User: The target is the anti-sigma factor antagonist from Bacillota: MSLEVSKKYQEEQNVWIIKPVGEVDIYTSEEFKTLLVQSIEEKKSDLIVDGENLDYIDSTGLGVLISALKKAKEYEKSISIINIKPSIKKLFELTSLNKVFTIKE

The starting nanobody, numbered sequentially along its chain, is: EVQLVESGGGLVQAGGSLRLSCAASGFTSSFYPMYWYRQAPGKQRVVVASINVYGYTKFSNSVKGRFTISRDNAKNTVYLQMNSLKPEDTAVYYCARWVIEARSVIIHWGQGTQVTVSS

Model: All structures and outcomes here are predicted by a model, not measured in an experiment.

User: What does changing binder tryptophan 98 to aspartate do?

Model: It ranks lower than the starting sequence. In CDR3, Trp98 rests against target Ile26 and Thr60 and makes a backbone hydrogen bond with Ser59. The aspartate variant cannot be placed reliably, perhaps because a small charged group cannot cover that surface.

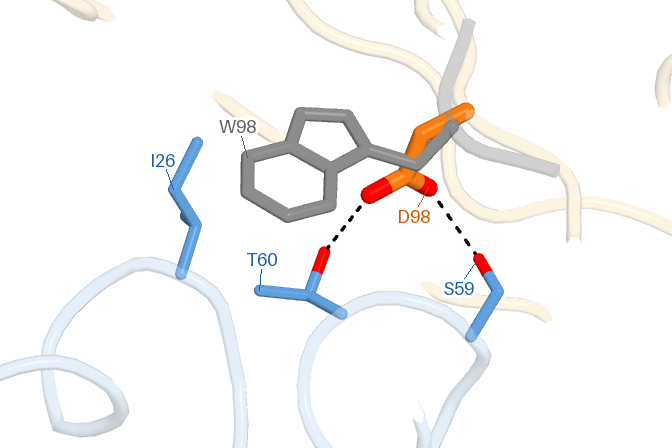
Tryptophan 98 (gray) to aspartate (orange), with target Ile26, Ser59 and Thr60 (blue). Throughout, dashed lines are the polar contacts of just the one model drawn; the text goes by what most predictions agree on, which may be fewer bonds.

User: What about lysine 58 to isoleucine with serine 104 to methionine?

Model: Predicted binding is reduced. Lys58 in CDR2 forms salt bridges with target Glu23 and Asp25 and contacts Tyr27, while Ser104 in CDR3 has no stable partner. The new pose is uncertain. Lost charge pairing is a plausible cause, though neither mutation is tested alone.

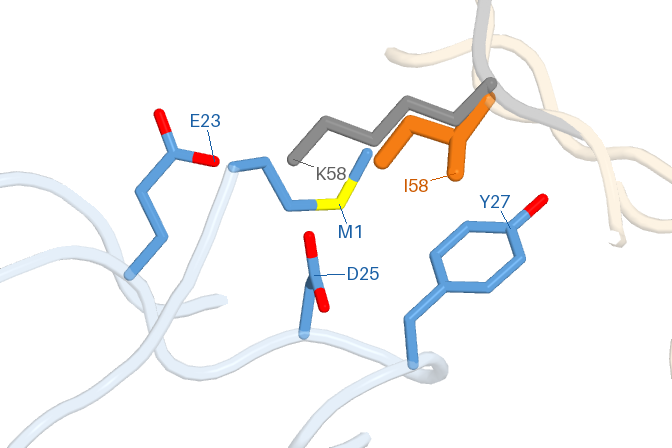
Lysine 58 to isoleucine, overlaid on the parent pose near target Glu23, Asp25 and Tyr27.

User: And phenylalanine 59 to methionine with isoleucine 100 to phenylalanine?

Model: This pair scores below the parent sequence. Phe59 in CDR2 makes a backbone hydrogen bond to target Tyr27, and Ile100 in CDR3 nestles among target Leu62, Ile66, Thr95 and Leu97. A ring might crowd that patch, but there is no dependable structure to check.

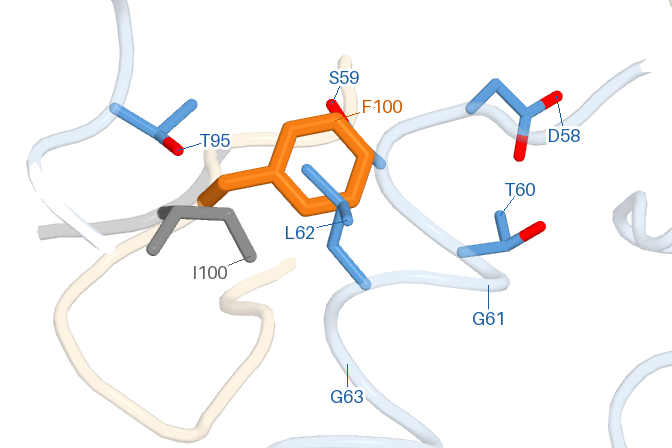
Isoleucine 100 to phenylalanine, overlaid on the parent pose near target Leu62, Gly63 and Thr95.

User: How does valine 99 to alanine with valine 105 to leucine fare?

Model: It comes out ahead in the prediction and becomes the parent sequence. In CDR3, Val105 reaches only target Gly63, whereas the longer leucine also covers the helical Ser59 and Thr60. Ala99 grazes target Ser59. Binder Pro33, Tyr54 and Ile100 gain contacts with target Asp58, Tyr56 and Ser59, respectively, suggesting that the pair seats the nanobody more closely.

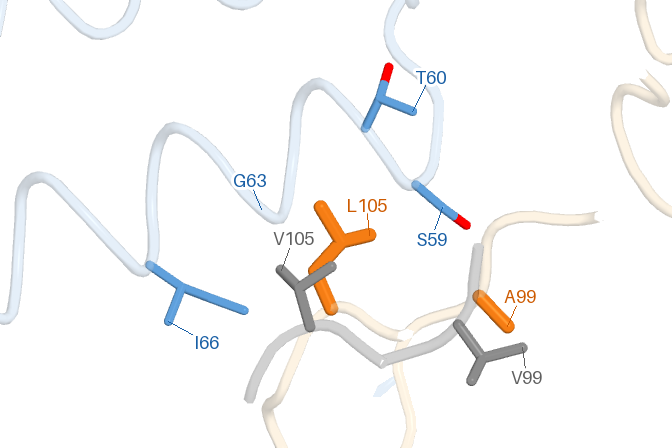
Valine 105 to leucine and valine 99 to alanine, with target Ser59, Thr60 and Gly63.

User: What happens with serine 104 to glycine?

Model: It ranks far lower. Ser104 only brushes target Ile66, so contacts do not explain the drop. The variant has no clear placement, and glycine may make CDR3 too flexible.

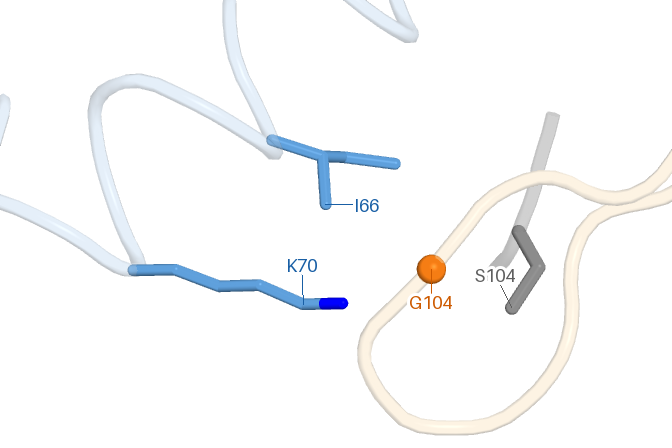
Serine 104 to glycine, with target Ile66 and Lys70.

User: And alanine 99 to asparagine?

Model: Predicted binding is sharply reduced. Ala99 scarcely meets target Ser59, and the asparagine variant's pose is unresolved. A larger polar side chain may disturb the loop's shape.

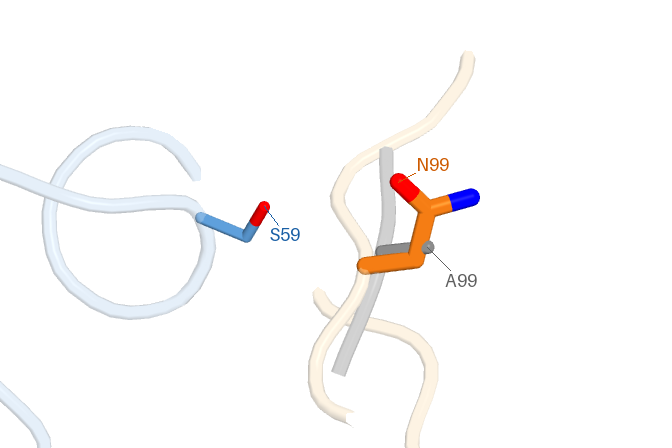
Alanine 99 to asparagine, overlaid on the parent pose near target Ser59.

User: What about isoleucine 100 to leucine?

Model: It scores far below the parent sequence. Ile100 fits against target Ser59, Leu62, Ile66 and Thr95, while leucine yields no reliable complex. Both are hydrophobic and equal in size, so branching probably matters here.

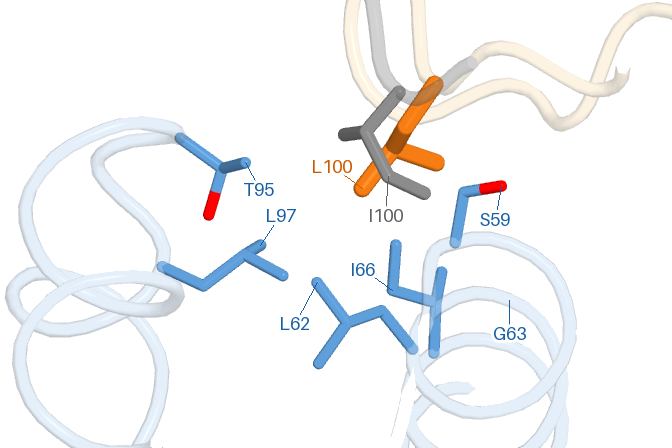
Isoleucine 100 to leucine, with target Ser59, Leu62, Ile66 and Thr95.

User: How about proline 33 to tyrosine with serine 50 to tryptophan?

Model: The variant comes out far behind in the prediction. Pro33 in CDR1 lies against target Asp58, and Ser50 in CDR2 hydrogen-bonds to target Tyr27. Two large rings may not fit in their place, although the new arrangement is uncertain.

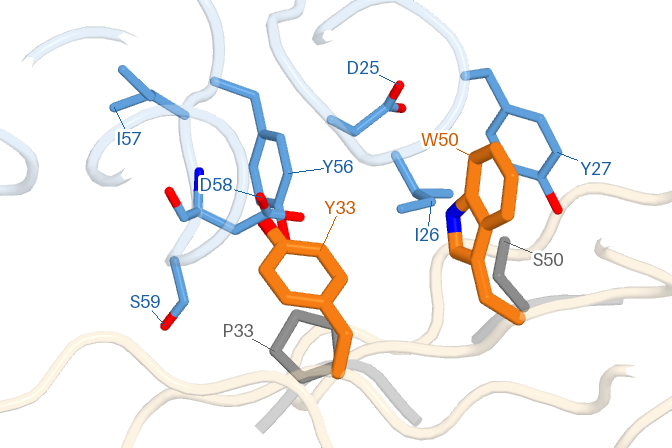
Proline 33 to tyrosine and serine 50 to tryptophan, overlaid on the parent pose near target Tyr27 and Asp58.

User: And binder tyrosine 56 to lysine with arginine 103 to alanine?

Model: Predicted binding is improved, and both mutations carry forward. The CDR2 tyrosine has no lasting contact, but Lys56 forms a salt bridge with target Glu23. In CDR3, Ala103 trades arginine's packing against target Leu97 and Val100 for light contact with these and Ile66. The added charge pair may outweigh that loss, but the effects are not separated.

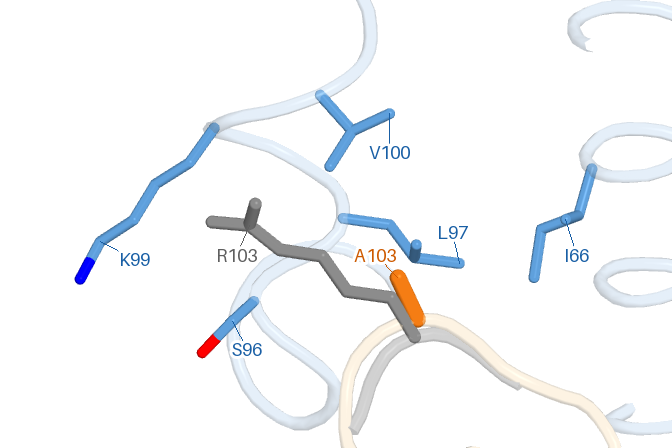
Arginine 103 to alanine, with target Ile66, Leu97 and Val100.

User: What does proline 33 to leucine with phenylalanine 59 to tyrosine do?

Model: It is expected to reduce affinity greatly. Pro33 sits against target Asp58, while Phe59 now just skims target Tyr27. No trustworthy pose emerges. Both variants that replace Pro33 fare poorly, hinting that its compact ring is useful, but each carries another mutation.

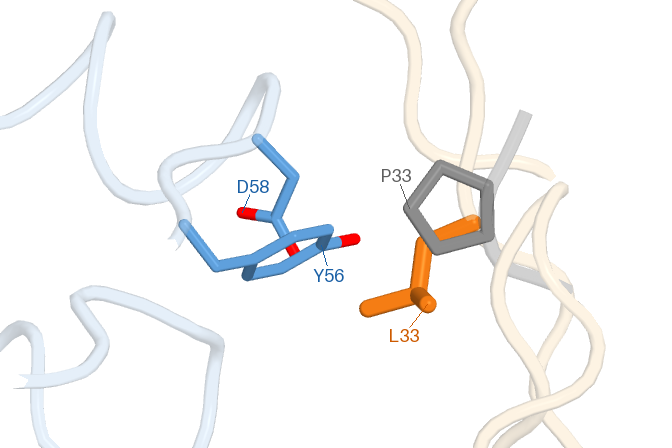
Proline 33 to leucine, overlaid on the parent pose near target Tyr56 and Asp58.

User: What about asparagine 52 to glutamine with valine 53 to leucine?

Model: This ranks far lower. Both CDR2 residues face target Tyr56, Asn52 closely and Val53 marginally. Lengthening them together may spoil that fit, though the variant's contacts cannot be assigned.

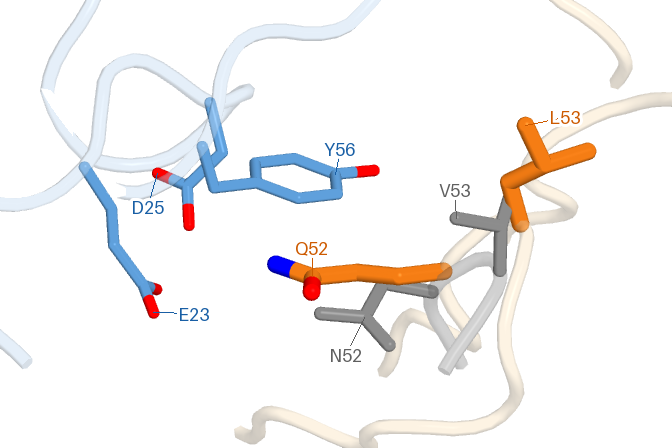
Asparagine 52 to glutamine and valine 53 to leucine, with target Glu23, Asp25 and Tyr56.

User: And valine 53 to methionine?

Model: It scores above the parent sequence and replaces it. Met53 packs against target Tyr56, which valine hardly reaches. Its flexible, sulfur-containing side chain probably adapts well to the aromatic ring.

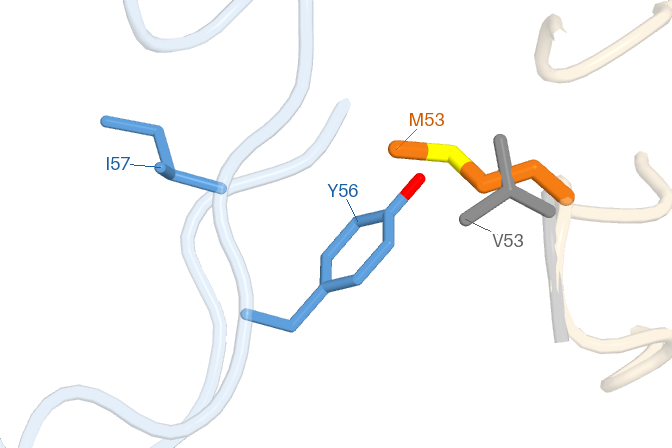
Valine 53 to methionine, with target Tyr56 and Ile57.

User: How does alanine 103 to methionine fare?

Model: Predicted binding is essentially unchanged, so Ala103 stays. Methionine turns glancing contacts with target Ile66, Leu97 and Val100 into fuller packing, which apparently adds little at this position.

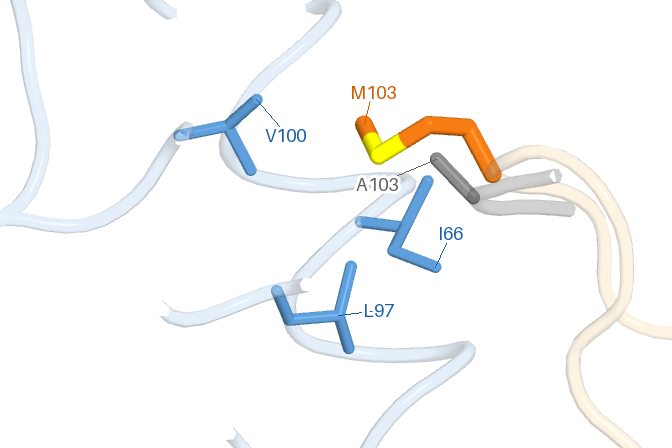
Alanine 103 to methionine, with target Ile66, Leu97 and Val100.

User: What about serine 50 to lysine?

Model: It falls far behind in the prediction. Ser50 hydrogen-bonds to target Tyr27 and sits snugly against it, whereas the lysine variant finds no convincing placement. As with the tryptophan pairing, space is probably too tight, even with acidic target residues nearby.

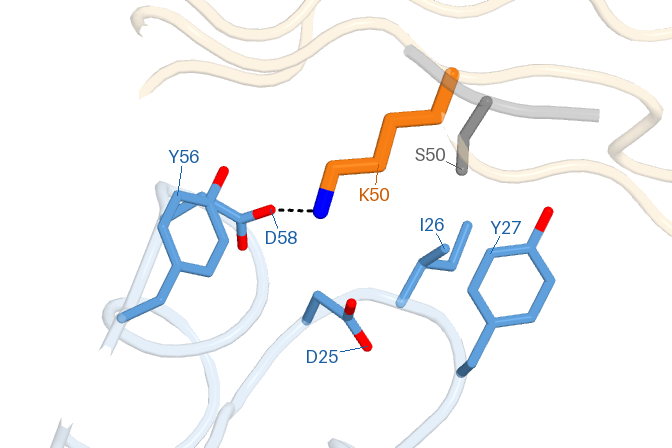
Serine 50 to lysine, with target Asp25, Tyr27 and Asp58.

User: And alanine 99 to valine?

Model: This is expected to enhance affinity, so the starting residue returns to the parent sequence. Both side chains only graze target Ser59, leaving the gain unexplained by contacts. Valine may steady the loop. The result also suggests that Leu105 drives the earlier paired gain, although the surrounding sequence now differs.

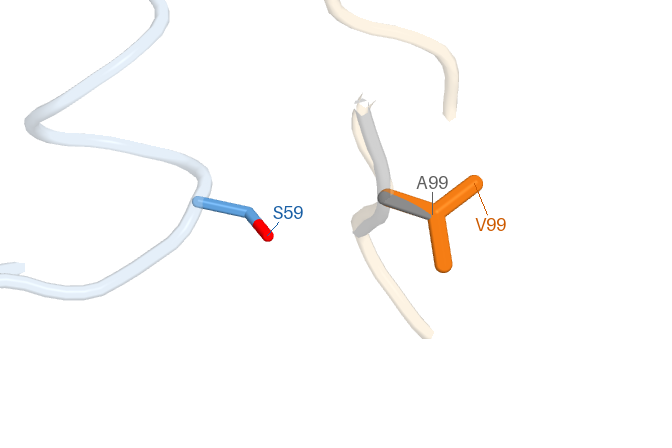
Alanine 99 to valine, with target Ser59.

User: What happens with tyrosine 35 to aspartate?

Model: The variant ranks far lower. Tyr35 in CDR1 leans on target Ile26, and with aspartate the pose is uncertain. A short, charged side chain is probably a poor partner for that hydrophobic residue.

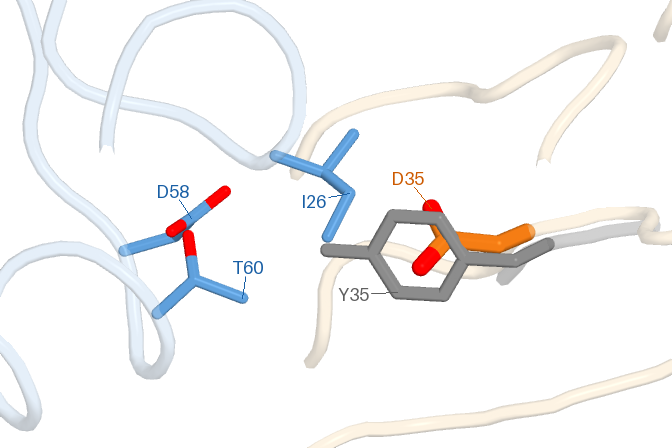
Tyrosine 35 to aspartate, with target Ile26, Asp58 and Thr60.

User: How about methionine 53 to aspartate with tryptophan 98 to asparagine?

Model: It scores below the parent sequence. Asp53 hydrogen-bonds to target Tyr56 and Asn98 to target Thr60, each replacing a packing contact. Binder Tyr35 also gains hydrogen bonds to target Asp58 and Thr60. These bonds seemingly do not repay the lost packing, perhaps because polar groups must shed water to form them.

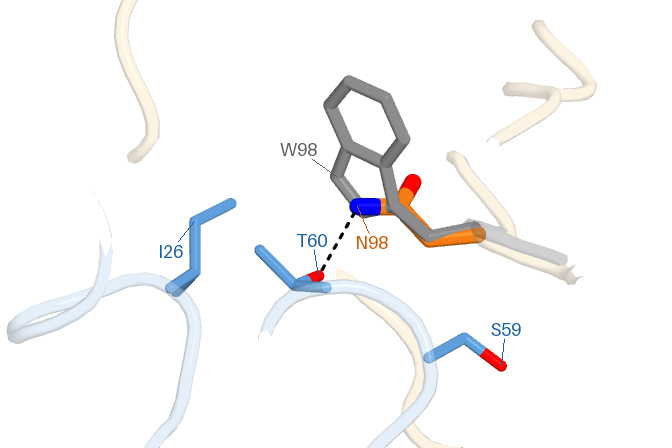
Tryptophan 98 to asparagine, with target Ile26, Ser59 and Thr60.

User: And leucine 105 to serine?

Model: Predicted binding is greatly reduced. Leucine spans target Ser59, Thr60 and Gly63, while serine keeps only a faint contact with Gly63. Binder Trp98 regains its contacts with target Ile26 and Ser59, but that appears not to compensate for uncovering the helix.

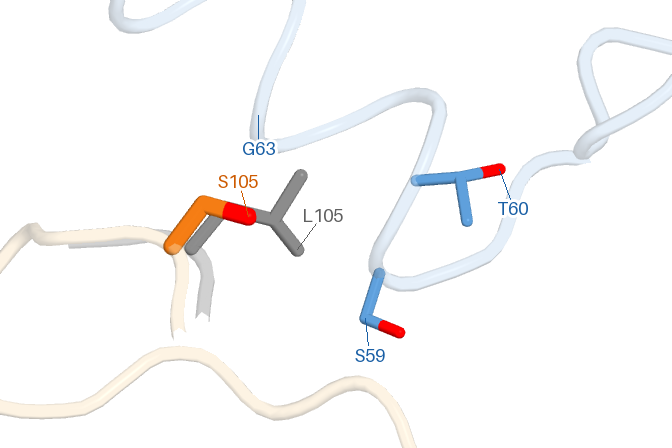
Leucine 105 to serine, with target Ser59, Thr60 and Gly63.

User: What about alanine 103 to tryptophan with leucine 105 to glutamine?

Model: This comes out far behind in the prediction. Trp103 lies against target Ser96, Leu97 and Val100 and hydrogen-bonds to the Ser96 backbone. Gln105 still meets target Gly63 but swaps packing at Ser59 and Thr60 for hydrogen bonds to their backbone. Binder Trp98 again picks up target Ile26 and Ser59. Given the serine result, losing leucine is a likely cause, though Trp103 may contribute.

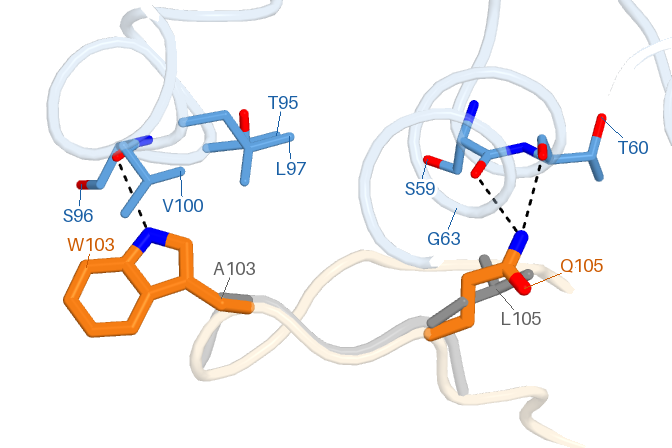
Leucine 105 to glutamine and alanine 103 to tryptophan, with target Ser59, Thr60, Gly63, Ser96 and Leu97.

User: Which variant ranks highest overall?

Model: The one combining valine 53 to methionine, tyrosine 56 to lysine, arginine 103 to alanine and valine 105 to leucine. It scores far above the start, with a confidently predicted interface. Its sequence is: EVQLVESGGGLVQAGGSLRLSCAASGFTSSFYPMYWYRQAPGKQRVVVASINMYGKTKFSNSVKGRFTISRDNAKNTVYLQMNSLKPEDTAVYYCARWVIEAASLIIHWGQGTQVTVSS

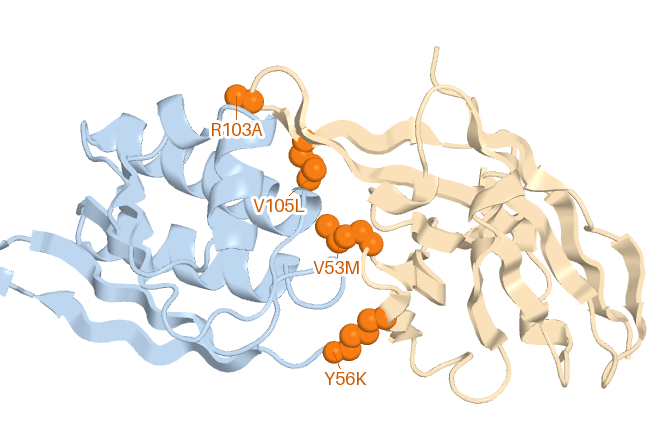
The final complex, with the target pale blue, the binder pale orange and side chains that differ from the start as orange spheres.

User: What does this target want from a binder?

Model: The predictions favor closely fitted hydrophobic CDR3 side chains along the target helix from Ser59 to Ile66: a broad Trp98, a beta-branched Ile100 and Leu105, with valine preferred at 99. At the target's loops, they favor binder Lys56 and Lys58 by the acidic Glu23 and Asp25 patch, aromatic Tyr35 against Ile26, and small, hydrogen-bonding Ser50 against Tyr27. Binder Asn52, Met53 and Tyr54 gather around target Tyr56, and compact Pro33 meets target Asp58.

They disfavor bulk at binder position 50, glycine at 104, asparagine at 99, a reshaped side chain at 100, and polar replacements for the packing residues at 35, 98 and 105. In these models, extra hydrogen bonds do not make up for lost packing, and a larger side chain at 103 brings no clear benefit.